The target is a ribbon-helix-helix domain-containing protein from Pseudomonadota.

Target sequence: MCKLFIGANPALWQSVTRSMRIDGVVTSVRLESFFWYALEDIAARDRLTLSQLIGRLYNESLQAGHDLDNFASFLRVCCGRYLALQLDGSIPTDKDTAIASLDADSVLAREERRYAGSKVRHFGLAARH

Starting minibinder sequence: GLSPEELEELRSLIEKAKDAAEAGDLESFEKYLDEIHEKFSPKEIIPVFDELQAVEDEYMRKKDNEIFGSAYLRSQ

All structures and effects described here are computed predictions, plausible but not verified by measurement.

## Variant 1: D64L

The D64L variant's predicted grip on the target is tighter than that of the starting design. In binder helix 4, D64 rests against target Y37 and hydrogen-bonds to it through the binder backbone. Leucine keeps only the packing, while binder M60 and I67 lose contact with that tyrosine. A nonpolar side chain probably suits the aromatic ring better than a carboxylate does. This variant becomes the baseline, the design on which further substitutions are made.

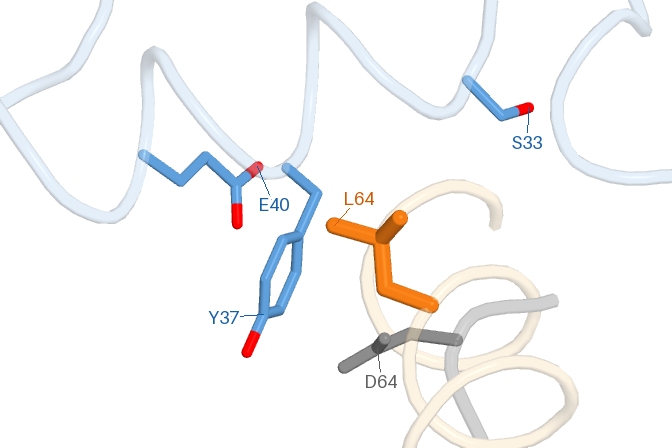
D64L beside target S33, Y37 and E40, with the old side chain gray, the new one orange and target residues blue. Each close-up shows one of several predicted models, with close polar atoms joined by dashes; the text goes by what most predictions agree on, which may be fewer bonds.

## Variant 2: Y59F and F68I

Per the model, binding after Y59F and F68I falls far below the baseline. In binder helix 4, Y59 hydrogen-bonds to target Q14 and touches target V16, while F68 lies against target L12 and Y37. The variant cannot be placed reliably on the target. Loss of the hydroxyl at 59, the ring at 68, or both could be responsible, and neither substitution is kept.

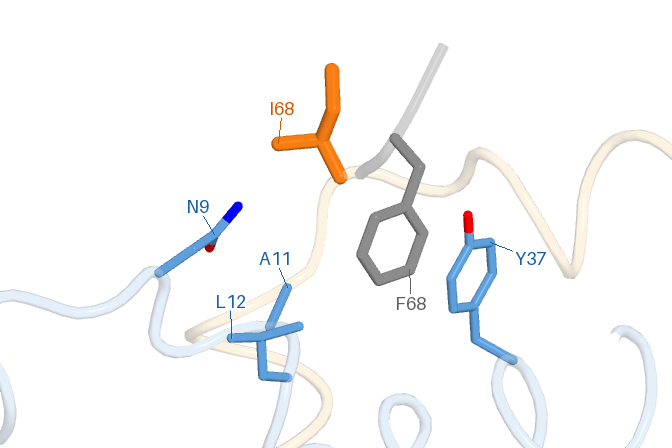
F68I overlaid on the baseline pose, with target N9, A11, L12 and Y37.

## Variant 3: E56G and I67L

Carrying E56G and I67L, the modelled complex appears much less stable than the baseline, which is retained. Binder E56 lies along target R18 and S19, hydrogen-bonding to the serine's backbone and side chain, and binder I67 meets target A11 and L12. No dependable pose emerges. Glycine removes the bonding side chain and may loosen helix 4, while leucine reshapes a nonpolar contact, but their effects cannot be separated.

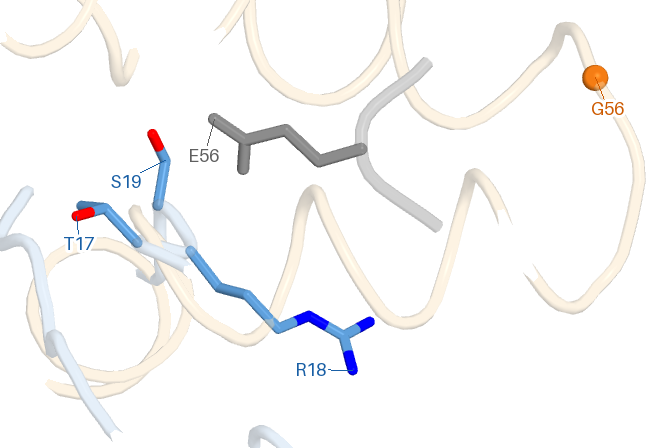
E56G overlaid on the baseline pose, with target T17, R18 and S19.

## Variant 4: E30A and F68L

With E30A and F68L, the predicted grip is far looser than before, and the bound arrangement is uncertain. Alanine cannot make the hydrogen bond that E30, in binder helix 2, forms with target Q14. Leucine removes the aromatic ring that meets target L12 and Y37. Either loss may contribute, and the pair is dropped.

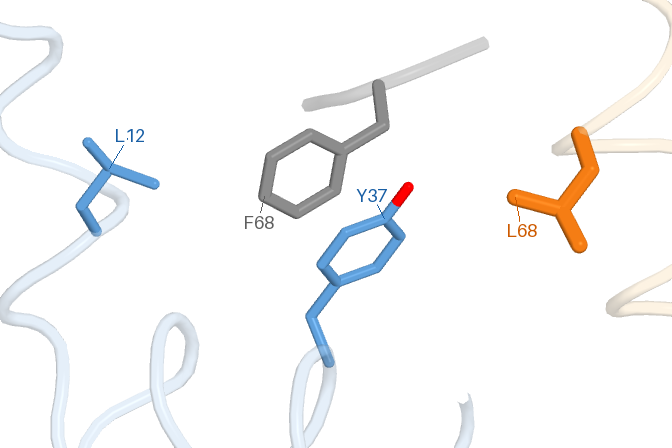
F68L overlaid on the baseline pose, with target L12 and Y37.

## Variant 5: I46E

Computed binding after I46E moves upward relative to the baseline. In binder helix 3, isoleucine touches target V26, whereas glutamate forms a salt bridge with target R21. Elsewhere, binder Q53 gains a hydrogen bond to target S51, and binder E30 and I45 lose their packing against target Q14 and V26, respectively. Pairing the arginine's positive charge plausibly outweighs the lost nonpolar contact. I46E is carried forward.

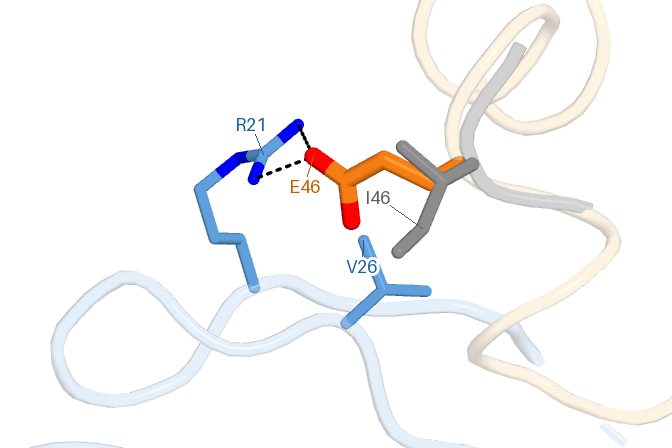
I46E with target R21 and V26.

## Variant 6: F49L and S75R

With F49L and S75R, the complex is predicted to be more stable than the baseline. In binder helix 4, L49 keeps the phenylalanine's contacts with target S19, R21 and V26 but not M20. In helix 5, S75 only grazes target A44, whereas arginine reaches target Y37 and D41, hydrogen-bonding to the tyrosine's backbone and forming a salt bridge with the aspartate. Binder I45 and E46 also settle against target V26, and binder Q53 bonds to the backbone of target S19. Both substitutions are kept, although neither can be credited alone.

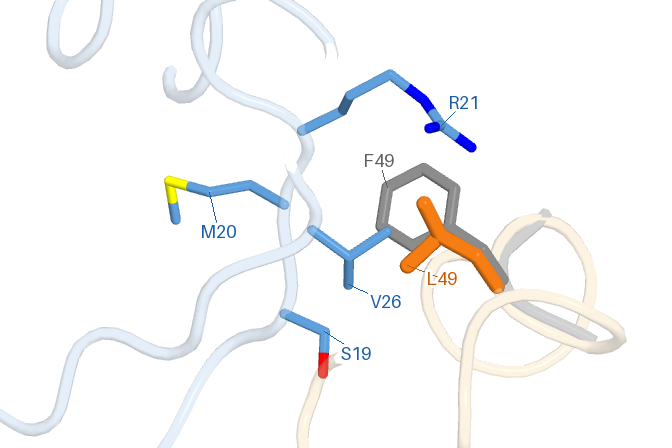
F49L with target S19, M20, R21 and V26.

## Variant 7: I67V

The I67V variant's modelled hold on the target is much looser than before. Isoleucine spans target A11 and L12, but valine, shorter by a methylene group, reaches only L12. Binder R75 also loses its hydrogen bond to the backbone of target Y37. So large a penalty for so small a change suggests that this nonpolar patch needs to be filled closely. I67 stays.

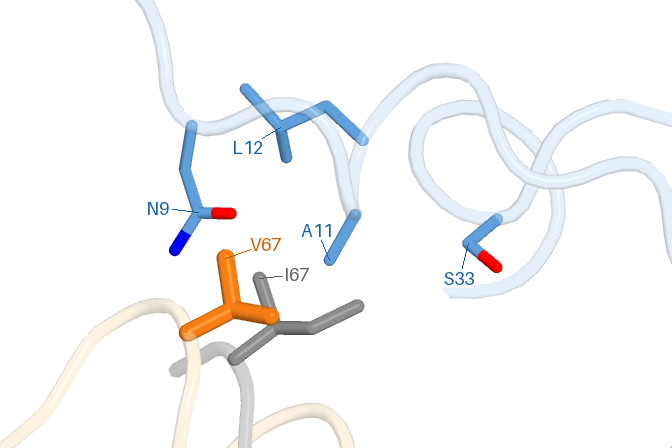
I67V with target N9, A11, L12 and S33.

## Variant 8: A71L

Predicted binding after A71L drops steeply from the baseline. A71, in binder helix 5, only brushes target Y37, and the leucine variant has no trustworthy pose. That light contact does not explain the result, although there may be too little room for a larger side chain. Alanine is retained.

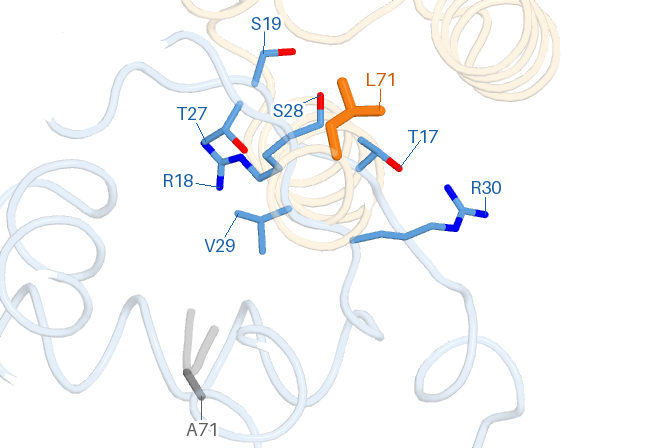
A71L overlaid on the baseline pose, with target T17, R18, S19, T27, S28, V29 and R30.

## Variant 9: E51A and M60F

Carrying E51A and M60F, both in helix 4, the computed complex appears far less stable, and its geometry is unresolved. Binder E51 has no persistent contact with the target, whereas M60 sits among target V16, R18 and W36. A rigid ring may fit poorly where flexible methionine adapts, but an indirect effect of E51A cannot be excluded. The baseline is unchanged.

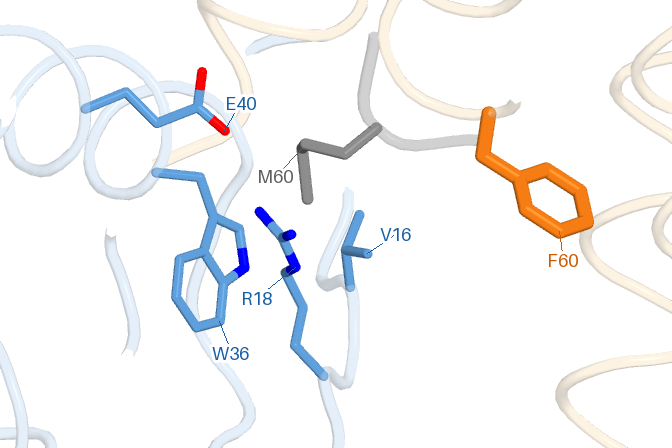
M60F overlaid on the baseline pose, with target V16, R18, W36 and E40.

## Variant 10: I67N

The I67N variant's expected grip is far weaker than the baseline's, and it is not kept. Its position on the target is uncertain, but a polar amide is presumably a poor partner for target A11 and L12. Together with I67V, this suggests that binder position 67 needs both the reach and the nonpolar surface of isoleucine.

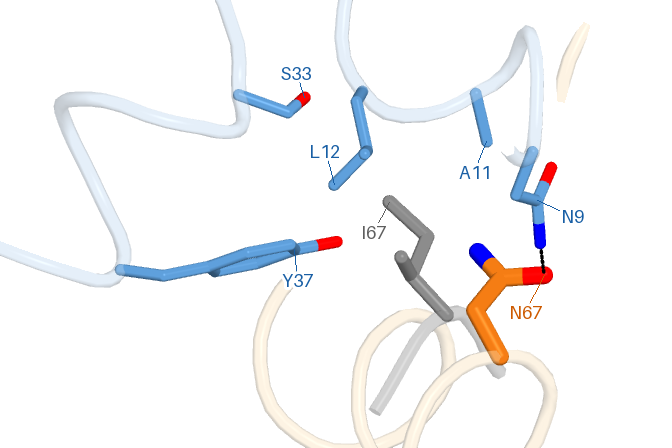
I67N with target N9, A11, L12, S33 and Y37.

## Variant 11: E46W and M60Q

Per the model, binding after E46W and M60Q moves downward. Tryptophan keeps the contact with target V26 but gives up the salt bridge to target R21. Glutamine stays against target R18 and W36 and hydrogen-bonds to target R18 and E40, but leaves target V16. Elsewhere, binder E56 gains a salt bridge to target R18, binder L64 meets target S33, and binder I45 leaves target V26. The new polar contacts apparently fail to offset the losses, and neither substitution is adopted.

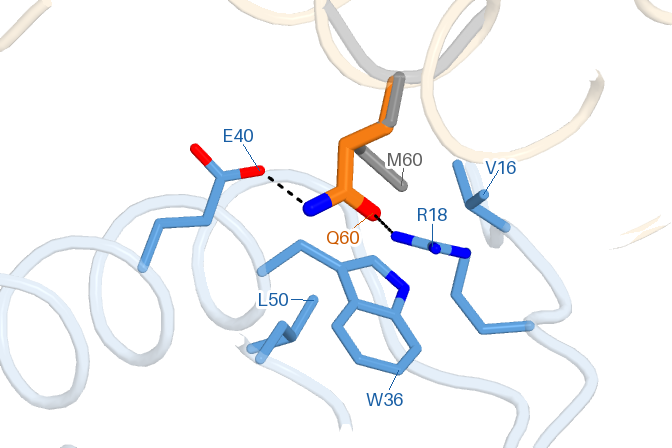
M60Q with target V16, R18, W36, E40 and L50.

## Variant 12: P42M

With P42M, the modelled complex appears less stable than the baseline. Proline, in binder helix 3, rests on target V26 and T27. Methionine keeps these contacts and extends to target S28, while binder H37 gains a hydrogen bond to target S19 and binder I45 loses contact with target V26. The contacts do not readily explain the decline. Proline's rigidity may help position the helix, and P42 is retained.

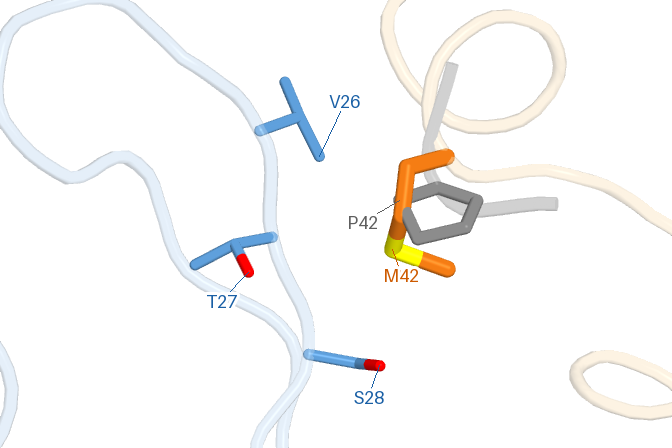
P42M with target V26, T27 and S28.

## Variant 13: E56P

The E56P variant is predicted to hold the target far more loosely, with no well-defined pose. Proline cannot reproduce the glutamate's hydrogen bonds to target S19 and is likely to distort binder helix 4. As with glycine in variant 3, both lost bonds and a disturbed helix could matter. E56 stays.

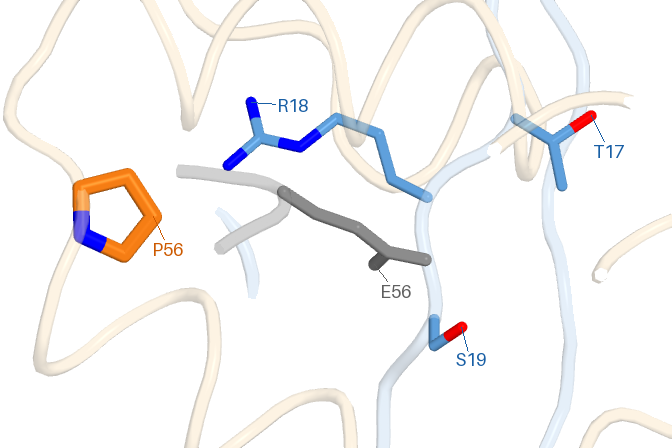
E56P overlaid on the baseline pose, with target T17, R18 and S19.

## Variant 14: L33N and I45W

Computed binding after L33N and I45W rises above the baseline. In binder helix 2, L33 has no lasting target contact, whereas asparagine hydrogen-bonds to the backbone of target T17. In helix 3, tryptophan exchanges the isoleucine's contact with target V26 for target S19 and T27. Binder D34 regains a salt bridge with target R30, and binder H37 bonds to target S19. Binder E30 and K63 lose their hydrogen bonds to target Q14, though E30 now rests against it, and binder L49 leaves target V26. Backbone bonding and a broad ring may both suit the target's strands, and the pair enters the baseline together.

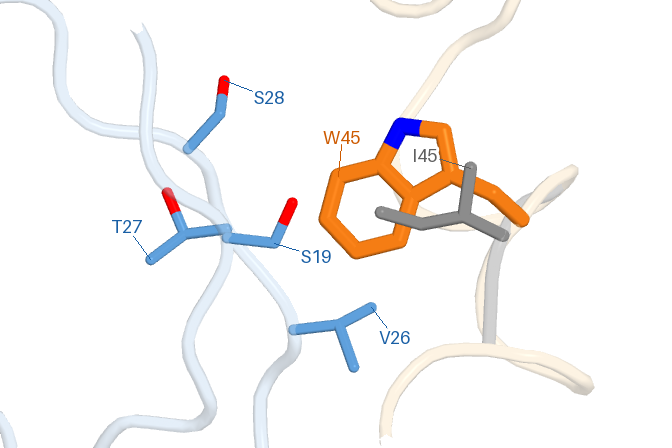
I45W with target S19, V26, T27 and S28.

## Variant 15: F68L

Carrying F68L alone, the complex is predicted to be less stable than the baseline. Phenylalanine contacts target L12 and Y37, but leucine engages neither consistently. Binder Y72 also loses its packing against target Y37 and its hydrogen bond to target E40. New contacts from binder M60 and L64 to target Y37, and from binder K63 to target A11, do not appear to compensate. The ring may support neighboring contacts as well as its own, and F68 is kept.

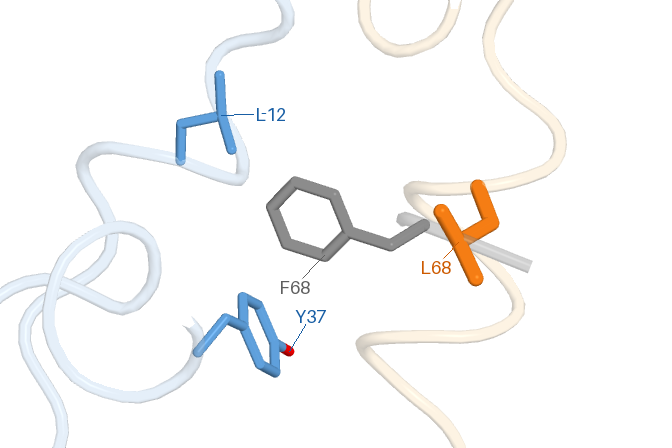
F68L with target L12 and Y37.

## Variant 16: L49M and F68V

With L49M and F68V, the modelled grip is much looser than before. Methionine keeps target M20 and R21 and trades target S19 for V26, while valine touches target Y37 but no longer L12. Hydrogen bonds from binder H37 to target S19 and from binder Y72 to target E40 disappear. Every variant lacking F68 has fared worse, which suggests a need for the ring, although L49M may share the cost here. Neither substitution is carried forward.

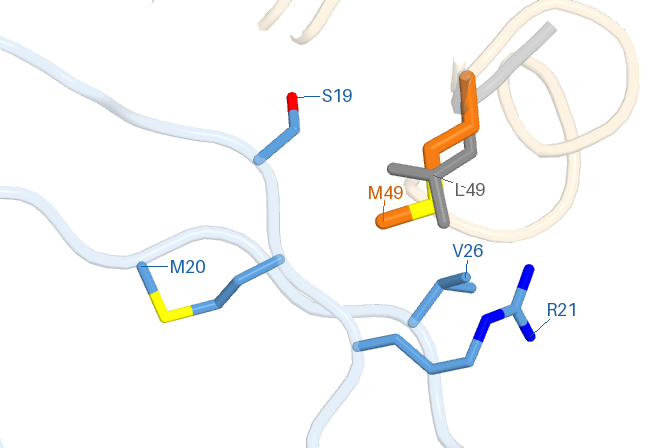
L49M with target S19, M20, R21 and V26.

## Variant 17: E46S and R75S

Predicted binding after E46S and R75S moves neither up nor down appreciably. Binder S46 still touches target V26 but lacks the salt bridge to target R21. In this baseline, binder R75 merely skims target K95, and serine likewise skims target A44. Binder W45 and L49 gain contacts with target S28 and V26, respectively, which may offset the lost charge pair. Neither charged residue seems essential in this setting, and the baseline stands.

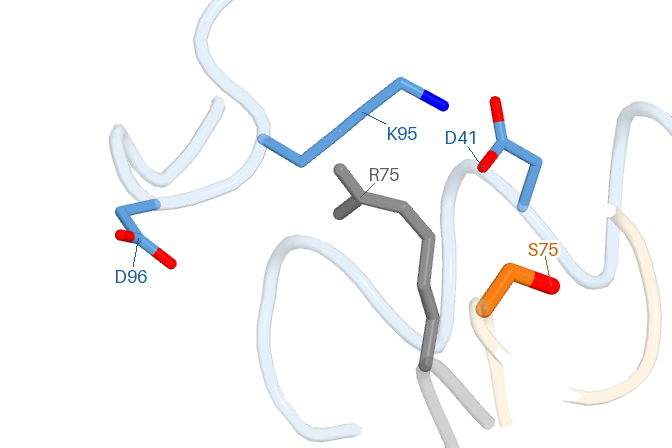
R75S with target D41, K95 and D96.

## Variant 18: Q53L

Carrying Q53L, the computed complex appears less stable than the baseline. Glutamine, in binder helix 4, hydrogen-bonds to the backbone of target S19. Leucine can only lean against that serine, and binder L49 loses its own contact with it. The strand backbone probably favors a polar partner here, and Q53 is retained.

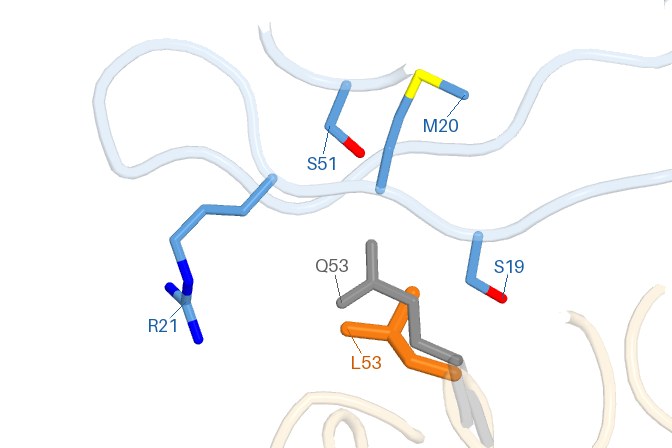
Q53L with target S19, M20, R21 and S51.

## The final design and what the target favors

The best design carries L33N, I45W, I46E, F49L, D64L and S75R. It is predicted to bind far better than the starting design, with a confidently modelled interface.

Final sequence: GLSPEELEELRSLIEKAKDAAEAGDLESFEKYNDEIHEKFSPKEWEPVLDELQAVEDEYMRKKLNEIFGSAYLRRQ

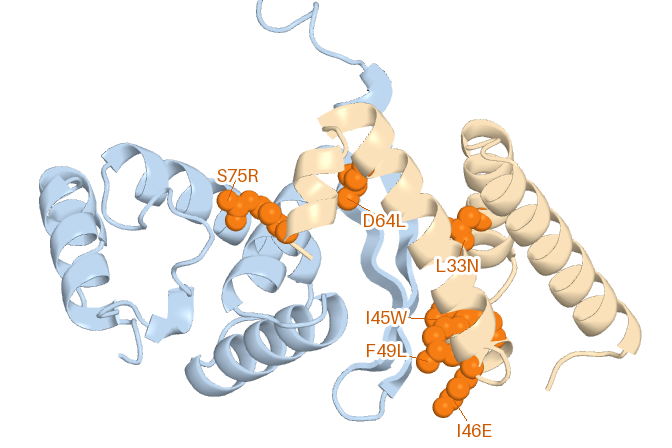
The final complex, with the target pale blue, the binder pale orange and side chains that differ from the start as orange spheres.

Along the target strand bearing T17 and S19, the predictions favor hydrogen-bonding side chains on the binder: glutamate at 56 and glutamine at 53, accompanied by N33 and H37. Binder P42, W45 and L49 supply packing across target S19 to R21, V26 and T27, although N33, W45 and L49 each arrive with a second substitution. Glutamate is favored over isoleucine at 46, beside target R21, yet E46 and R75 can together give way to serine at little predicted cost.

Against the target's helices, the predictions favor closely fitted nonpolar side chains: methionine at 60 by target W36, leucine at 64 on target Y37, isoleucine at 67 across target A11 and L12, and phenylalanine at 68 against target L12 and Y37. They disfavor helix-breaking residues at 56, shorter or polar residues at 67, aliphatic replacements at 68, methionine at 42, and leucine at 53 or 71.